Designing a nanobody against a Bacillaceae ferredoxin-type domain

A tyrosine sits between an aspartate and a lysine in one loop of the target, a 2Fe-2S ferredoxin-type domain-containing protein from Bacillaceae. Every structure and binding outcome described here is predicted by computation rather than measured.

Target: MDQNFTIKVKQEGEVYDIEPVKGKSLLATAFEQEVPLDYKCQKGNCTRCKVELVNGQDIVNKPTPKEHEQIEDQLSDGYRLACQTVPLK

Starting nanobody: QVQLQESGGGLVQAGGSLRLSCAASGSISSINHEGWYRQAPGKLRELVAAILFDGETIYADSVKGRFTISRDNAKNTVYLQMNSLKAEDTAVYYCNALARLNGKLEFYWGQGTQVTVSS

Predicted structure:
Amino acid sequence: MDQNFTIKVKQEGEVYDIEPVKGKSLLATAFEQEVPLDYKCQKGNCTRCKVELVNGQDIVNKPTPKEHEQIEDQLSDGYRLACQTVPLK
Amino acid sequence: QVQLQESGGGLVQAGGSLRLSCAASGSISSINHEGWYRQAPGKLRELVAAILFDGETIYADSVKGRFTISRDNAKNTVYLQMNSLKAEDTAVYYCNALARLNGKLEFYWGQGTQVTVSS
Repeated sequence: MDQNFTIKVKQEGEVYDIEPVKGKSLLATAFEQEVPLDYKCQKGNCTRCKVELVNGQDIVNKPTPKEHEQIEDQLSDGYRLACQTVPLK
Repeated sequence: QVQLQESGGGLVQAGGSLRLSCAASGSISSINHEGWYRQAPGKLRELVAAILFDGETIYADSVKGRFTISRDNAKNTVYLQMNSLKAEDTAVYYCNALARLNGKLEFYWGQGTQVTVSS
């Protein structure tokens, strides 16, 4: 029914909608969908791709070890690294 | 504003090569990333390759080892060298720039150039 379900993310004061793709990172999906997220390493070794998830926390993977390493204090505030965040449903 | 002009597309036999070019003009100092995306009929546009301001390169898994992205800063032109082309590489290829203007990231797109790989 709802083919256009989107995860809403914030980055640097901008809000974007991303249609999740199971098994593919939000960063990769954003580029495929023309959503201009900032990035650098794509491997969880930096924080350039950090976003705030407005919704969708219940359908993505738990924070990865790299996210704990890079943004531990911000995970409880809804922040994720887009390159590490992968929809599971 | 950033303007992008693509060239180099066409028809090529499988196993062949093409080189795409993308000349940038306008606010080019604002460009953080440049790249190539492609869209085949009935599919979503996908990243093919990107080159960052610092020269680091990113490739889709499907093109690694076959495609090479490079930049000529003197000409403000990004190239995509496509070798060992396969039928599944058939698509419209779009040049893209991710530029920060007035503190805001935005995508800028070229018009697209058709690449057709015949078997």

Numbering is sequential along each chain. Substitutions are always in the binder, and the residues they touch are the target's. Each design is compared with the template, the best so far, which stays unchanged unless a design replaces it.

The starting binder has no reliable pose, so its contacts are unknown. True or false: Leu52Phe, Glu56Arg and Phe107Leu weaken predicted binding. False; it becomes far stronger, and this design becomes the template. In CDR2, Phe52 rests against target Phe31 and Tyr39, and Arg56 hydrogen-bonds to Gln42. In CDR3, Leu107 meets target Glu34. Aromatic packing plausibly helps, though the substitutions share the credit.

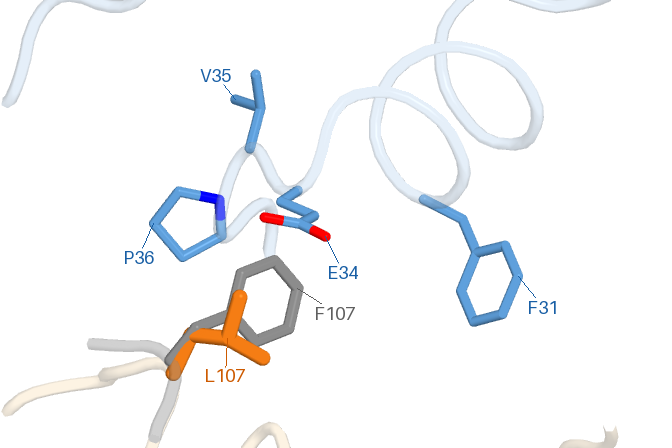
Phe107Leu near target Phe31, Glu34 and Pro36, with the old side chain gray, the new one orange and target residues blue. Throughout, dashed lines are the polar contacts of just the one model drawn; the discussion ignores those that don't recur across predictions.

Do Ser29Asp, Arg56Gly, Leu101Val and Leu107His leave predicted affinity intact? Ser29 and Leu101 have no lasting contacts, while Arg56 bonds to Gln42 and Leu107 touches target Glu34. No, it drops sharply, and no dependable pose remains. Removing the arginine and making position 107 polar may both contribute.

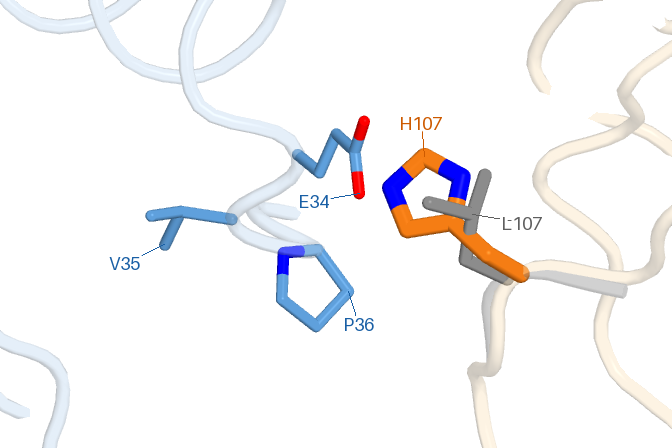
Leu107His beside target Glu34, Val35 and Pro36.

Binder Ile58 lies against target Phe31, Leu105 touches Leu37 and Asp38, and Ser29 is free. What happens to modelled binding with Ser29Asp, Ile58His and Leu105Ile? It weakens. His58 leaves Phe31 and Ile105 keeps only Asp38, suggesting a cost from lost nonpolar contact, though no substitution is isolated.

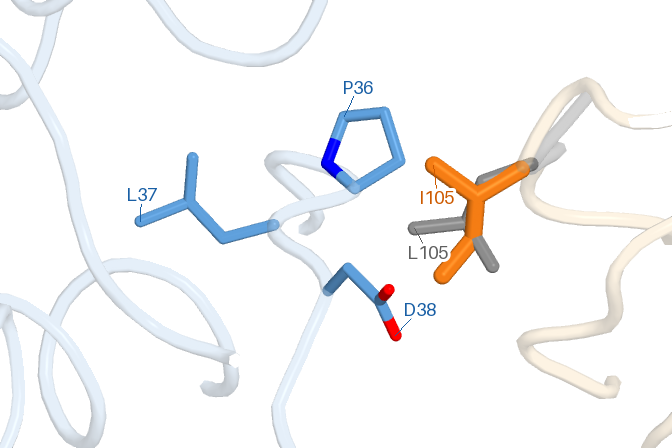
Leu105Ile beside target Pro36, Leu37 and Asp38.

Are Ala50Leu, Leu105Ile and Glu106Gly a predicted upgrade? Ala50 touches target Phe31, Leu105 touches Leu37 and Asp38, and Glu106 has no regular partner. Yes, and this becomes the template. Leu50 stays on Phe31, Ile105 keeps Asp38, and Gly106 grazes Pro36. The binder's framework joins in: Tyr37 bonds to the Phe31 backbone and touches Glu34, while Leu47 reaches Glu32. These gains may outweigh losing the Arg56 bond to Gln42 and Ile58's packing. Evidently a design can improve while carrying Ile105.

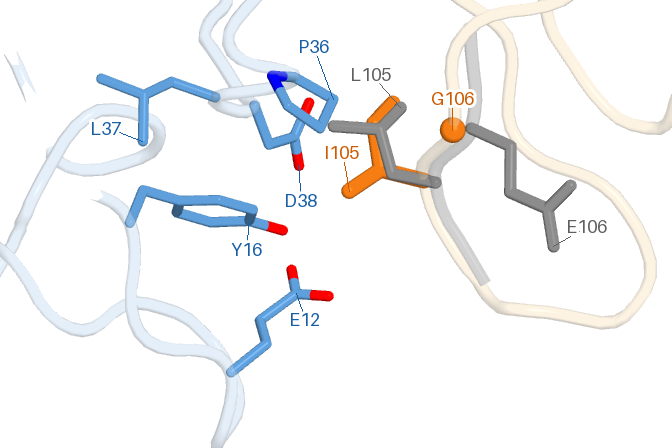
Leu105Ile and Glu106Gly near target Pro36, Leu37 and Asp38.

Binder Arg100 forms salt bridges with target Glu12 and Asp38, despite nearby Arg48. Ile105 touches Asp38, and Leu107 covers Glu34 and Pro36. True or false: Arg100Gly, Ile105Arg and Leu107Val weaken predicted binding. True, greatly, and the pose becomes uncertain. An arginine at 105 apparently cannot compensate for the lost charge pairing and smaller side chain at 107.

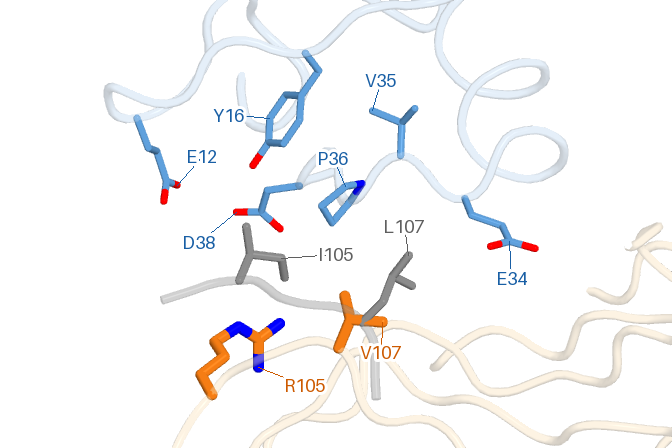
Ile105Arg and Leu107Val overlaid on the template's pose, near target Glu34, Pro36 and Asp38.

Does computed affinity survive Phe52Trp, Arg100Ile and Leu107Ile? Phe52 contacts target Phe31, Tyr39 and Gln42, Arg100 pairs with Glu12 and Asp38, and Leu107 covers Glu34 and Pro36. No, it falls steeply, leaving no trustworthy pose. Tryptophan may be too bulky here, and isoleucine cannot form salt bridges.

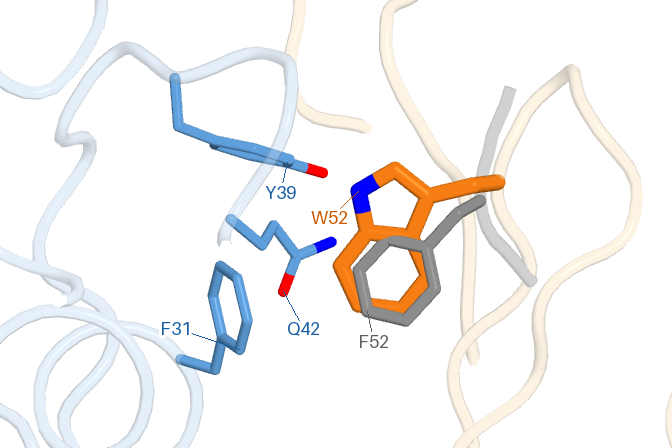
Phe52Trp overlaid on the template's pose, with target Phe31, Tyr39 and Gln42.

Leu50 and Phe52 share target Phe31, Arg56 skims Cys41 and Gln42, and Leu107 touches Glu34 and Pro36. How does predicted binding respond to Leu50Asn, Phe52Pro, Arg56Gly and Leu107Val? It gets much weaker, and the pose shifts. Asn50 bonds to Tyr39, and the Gly56 backbone to Tyr39, Lys40 and Gln42. However, Pro52 retains only Tyr39, Val107 only Pro36, and binder Asn32 loses its hold on Tyr39. New hydrogen bonds seem a poor exchange for the original fit.

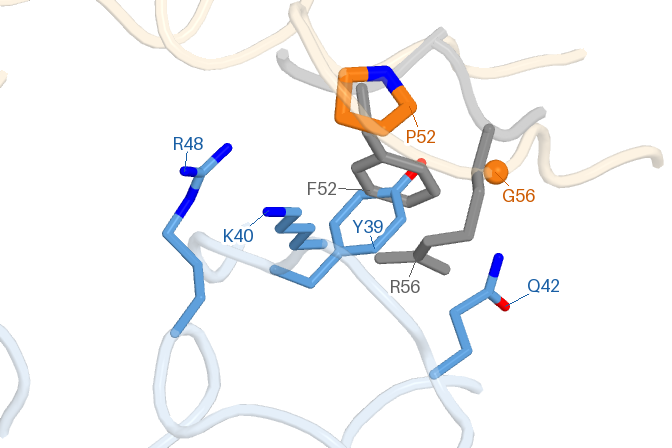
Phe52Pro and Arg56Gly near target Tyr39, Lys40 and Gln42, with the old binder overlaid on the new pose.

Binder Ser30, Glu34 and Leu101 make no persistent contacts, and Ile58 only grazes target Phe31. Do Ser30Glu, Glu34Met, Ile58His and Leu101Val improve on the template? Yes, predicted binding strengthens, and this becomes the template. Glu30 in CDR1 forms salt bridges with target Lys40 and Arg48, while the other new residues have no steady partners. Binder Arg56 gains a bond to the Cys41 backbone, though framework packing on target Glu32 and Glu34 diminishes. Charge pairing is the likeliest explanation.

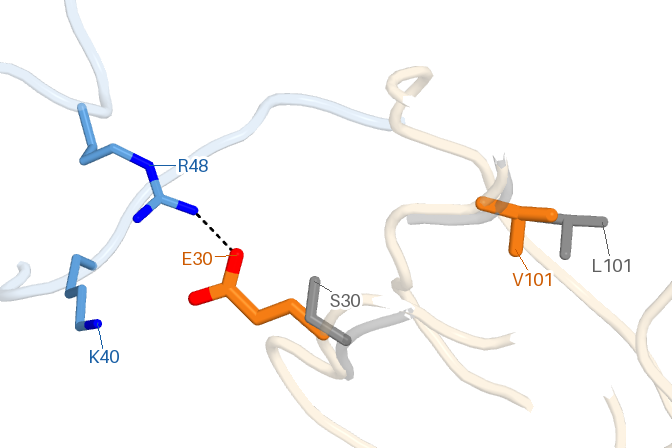
Ser30Glu and Leu101Val, with target Lys40 and Arg48.

True or false: His33Ile, Leu98Phe, Arg100Asn and Gly103Tyr lower predicted affinity. His33 touches target Phe31 and bonds to Tyr39, Leu98 lies against Pro36 and Tyr39, Arg100 pairs with Glu12 and Asp38, and Gly103 brushes Glu12. True, by a wide margin, with no credible pose. Lost polar interactions and crowding by the new rings are both plausible causes.

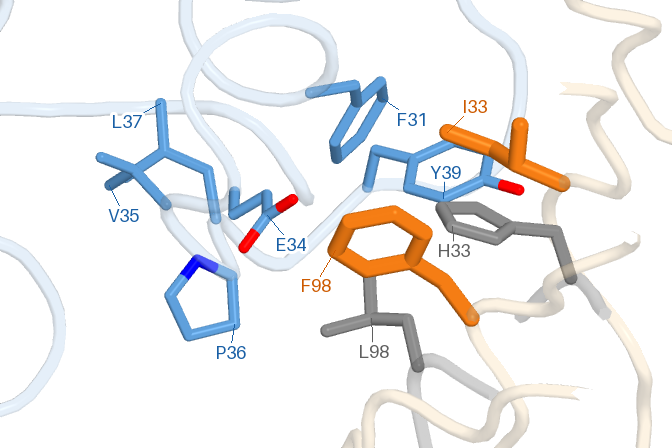
Leu98Phe and His33Ile near target Phe31, Pro36 and Tyr39.

Leu50 touches target Phe31, Arg56 bonds to the Cys41 backbone near Lys43, and Leu107 covers Glu34 and Pro36. Is modelled affinity preserved with Leu50Ala, Arg56Gly and Leu107His? No, it drops substantially. Ala50 still reaches Phe31, and His107 keeps its neighbors and adds a bond to the Glu34 backbone, but Gly56 loses contact. Reduced bulk in CDR2 may matter more than the added bond.

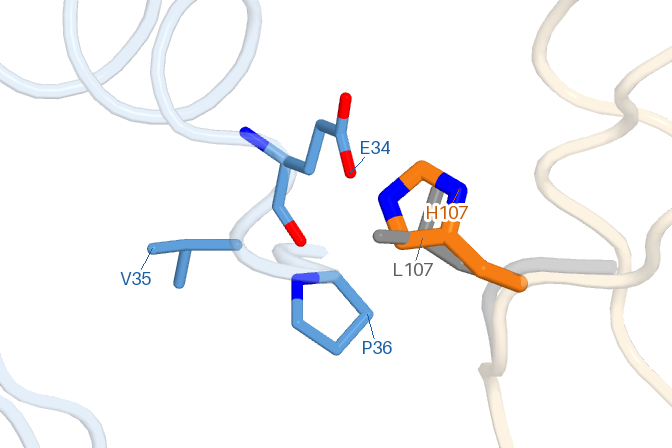
Leu107His with target Glu34, Val35 and Pro36.

What do Glu30Asp, Phe52Tyr and Arg56Gln do to predicted binding? Glu30 bridges target Lys40 and Arg48, Phe52 contacts Phe31, Tyr39 and Gln42, and Arg56 bonds to Cys41. Binding weakens. Tyr52 keeps the same partners, but Asp30 pairs only with Arg48, and Gln56 merely skims Lys43. The shorter side chains may reach their partners less easily.

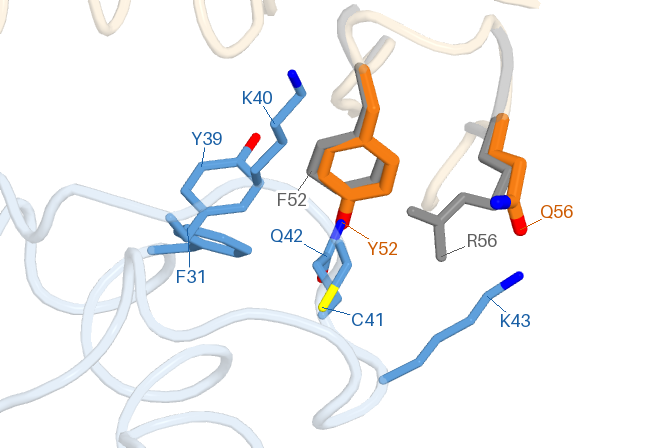
Phe52Tyr and Arg56Gln near target Phe31, Tyr39, Cys41 and Lys43.

Binder Asn32 hydrogen-bonds to target Asp38 and Tyr39, Arg56 to Cys41, and Arg100 pairs with Glu12 and Asp38. Are Asn32Leu, Arg56Met and Arg100Ile a step up in computed binding? No, a step down. Leu32 packs against Asp38 and Tyr39 but bonds only through its backbone, Met56 disengages, and Ile100 hardly reaches Asp38 or Arg48. Binder Lys104 also loses its salt bridge to Glu14. Nonpolar groups seem ill suited to these polar partners.

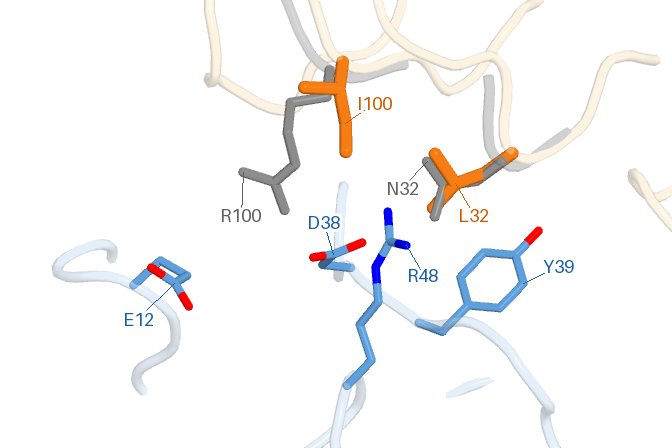
Asn32Leu and Arg100Ile near target Glu12, Asp38, Tyr39 and Arg48.

Leu50 rests on target Phe31, Leu98 on Pro36 and Tyr39, and Ile105 on Asp38. True or false: Leu50Val, Leu98Val and Ile105Thr reduce predicted affinity. True, drastically, and no pose is well supported. Each side chain shrinks, probably leaving gaps in the interface.

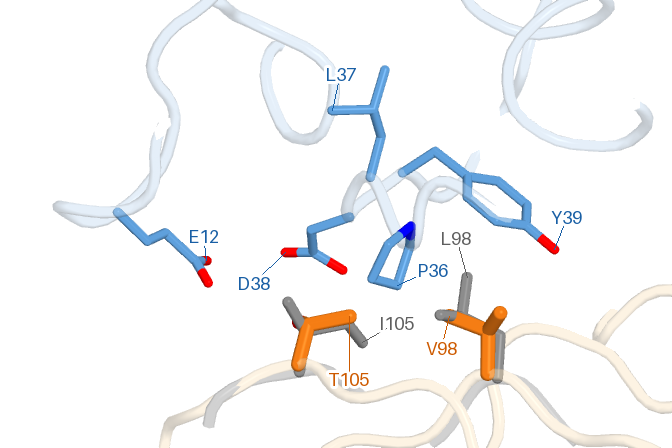
Ile105Thr and Leu98Val near target Pro36, Asp38 and Tyr39.

Do Glu30Asp, Arg100His and Ile105Lys maintain expected affinity? Glu30 pairs with target Lys40 and Arg48, Arg100 with Glu12 and Asp38, and Ile105 touches Asp38. No, it declines. Asp30 keeps its partners this time, and Lys105 pairs with Glu12, bonds to Gln11 and packs against Tyr16 and Pro36 through Asp38. Yet His100 forms no salt bridge and binder Lys104 loses Glu14, which may outweigh those gains.

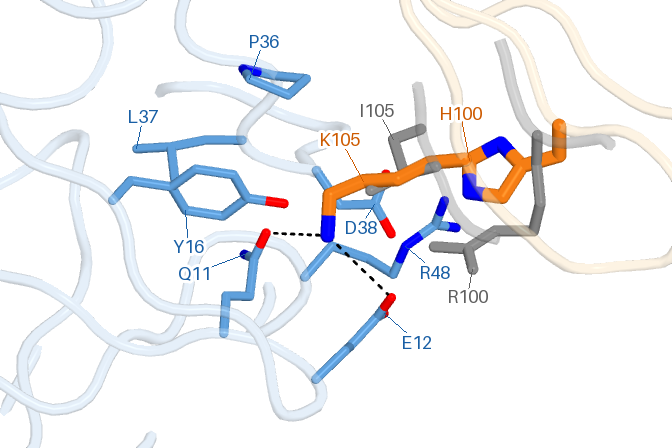
Ile105Lys and Arg100His near target Gln11, Glu12, Tyr16 and Asp38.

Phe53 leans on target Lys40, Leu98 on Pro36 and Tyr39, and Leu107 on Glu34 and Pro36. Where do Phe53Leu, Leu98Arg and Leu107Arg take predicted binding? Far downward, with no settled pose. Burying charged groups around a proline is probably costly, even with acidic residues nearby.

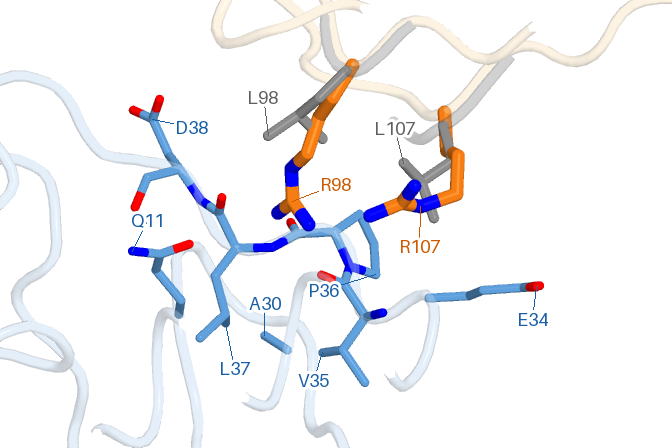
Leu98Arg and Leu107Arg overlaid on the template's pose, near target Glu34, Pro36 and Asp38.

Are Leu50Pro, Phe52Tyr, Phe53Tyr and Gly106Arg a modelled upgrade? Leu50 and Phe52 meet target Phe31, Phe53 meets Lys40, and Gly106 grazes Pro36. No, they are a major downgrade. Positions 50, 53 and 106 keep their partners, but Tyr52 and binder Tyr37 lose Phe31, and Leu107 loses Pro36. Since Tyr52 reached Phe31 in an earlier design, the proline or another substitution may be disturbing the fit.

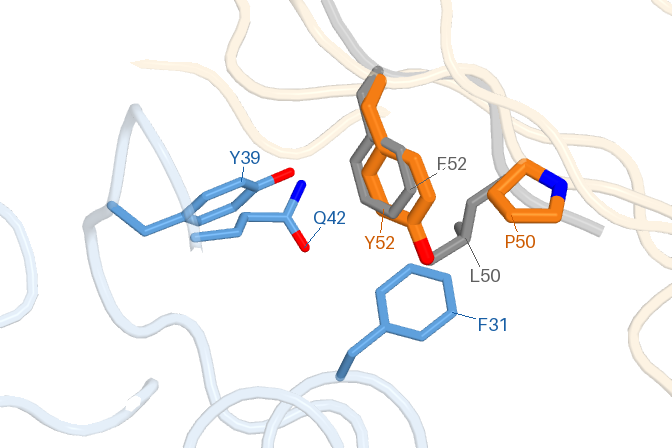
Phe52Tyr and Leu50Pro near target Phe31, Tyr39 and Gln42.

Leu98 touches target Pro36 and Tyr39, Gly103 brushes Glu12, and Leu107 covers Glu34 and Pro36. True or false: Leu98Arg, Gly103Gln and Leu107Ile weaken predicted binding. True, severely. Arg98 bonds to the Val35 and Leu37 backbones but gives up Tyr39, while Gln103 and Ile107 keep the old contacts. This points to a need for nonpolar packing at 98.

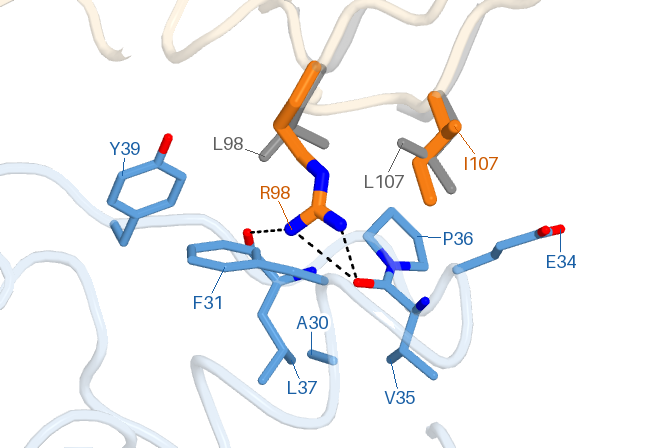
Leu98Arg and Leu107Ile near target Glu34, Val35, Pro36, Leu37 and Tyr39.

Does predicted affinity hold with Arg56Gly, Gly103Asp and Leu107Phe? Arg56 bonds to target Cys41, Gly103 skims Glu12, and Leu107 touches Glu34 and Pro36. No, it falls. Phe107 adds Val35, but Gly56 has no stable contact and Asp103 brings a negative charge near Glu12. Either could offset the extra packing.

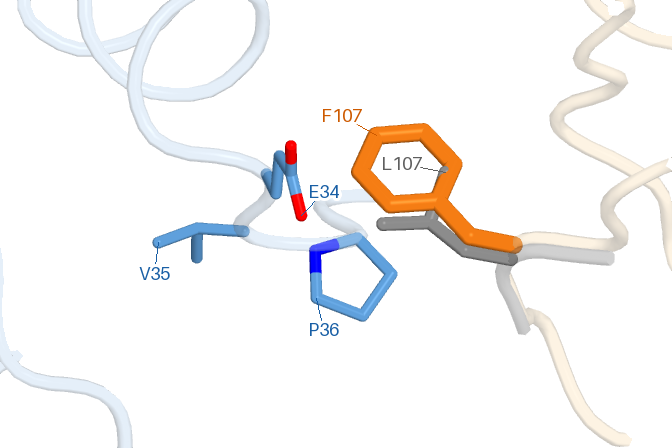
Leu107Phe beside target Glu34, Val35 and Pro36.

Glu30 pairs with target Lys40 and Arg48, while His33 and Phe52 both touch Phe31 and Tyr39. What becomes of computed binding with Glu30Ala, His33Gln and Phe52Thr? It weakens greatly. Ala30 forms no salt bridges, Gln33 and Thr52 keep only Tyr39, and binder Asn32 loses part of its grip on that tyrosine. Losing charge pairing and ring packing together probably explains the drop.

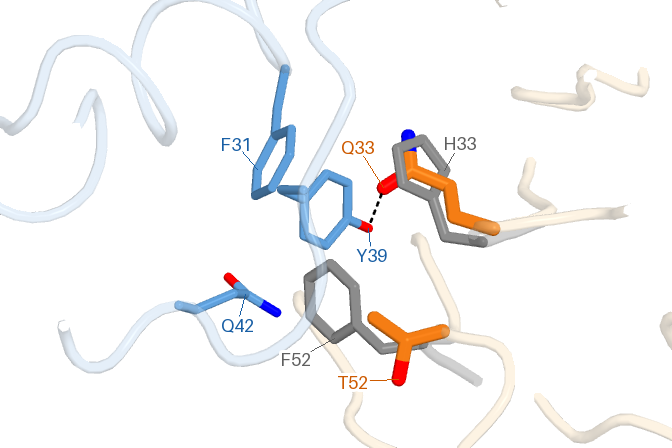
His33Gln and Phe52Thr near target Phe31, Tyr39 and Gln42.

The best design overall carries Ser30Glu, Glu34Met, Ala50Leu, Leu52Phe, Glu56Arg, Ile58His, Leu101Val, Leu105Ile, Glu106Gly and Phe107Leu. It has a confidently modelled interface and is predicted to bind far better than the start.

Final nanobody: QVQLQESGGGLVQAGGSLRLSCAASGSISEINHMGWYRQAPGKLRELVALIFFDGRTHYADSVKGRFTISRDNAKNTVYLQMNSLKAEDTAVYYCNALARVNGKIGLYWGQGTQVTVSS

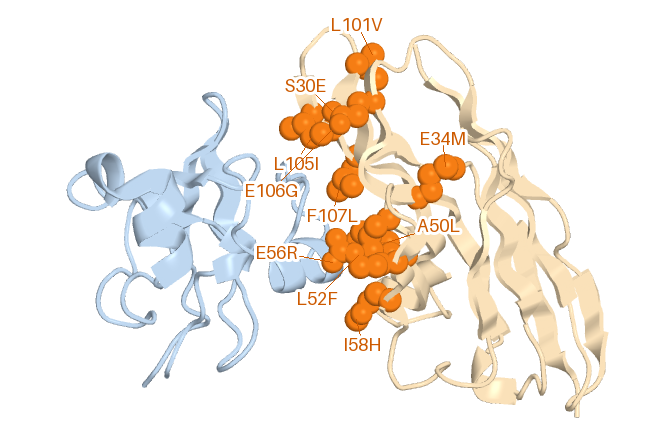
The final complex, with the target pale blue, the binder pale orange and side chains that differ from the start as orange spheres.

Because substitutions come in groups, preferences at single positions are inferences. The predictions favor covering target Phe31, Pro36 and Tyr39 with binder Leu50, Phe52, Leu98 and Leu107, while Asn32 and His33 hydrogen-bond to the tyrosine. Binder Phe53 and Ile105 add packing against Lys40 and Asp38. The framework contributes too, with Tyr37 bonding to the Phe31 backbone and Arg45 and Trp109 meeting target Glu34.

Around this core, the predictions favor long side chains with complementary charge or hydrogen bonding: binder Glu30 for target Lys40 and Arg48, Arg100 for Glu12 and Asp38, Lys104 for Glu14, and Arg56 for the Cys41 backbone. They disfavor shrinking the core side chains, placing arginine against Pro36, removing the arginines at 56 and 100, and trading snug nonpolar packing for extra hydrogen bonds.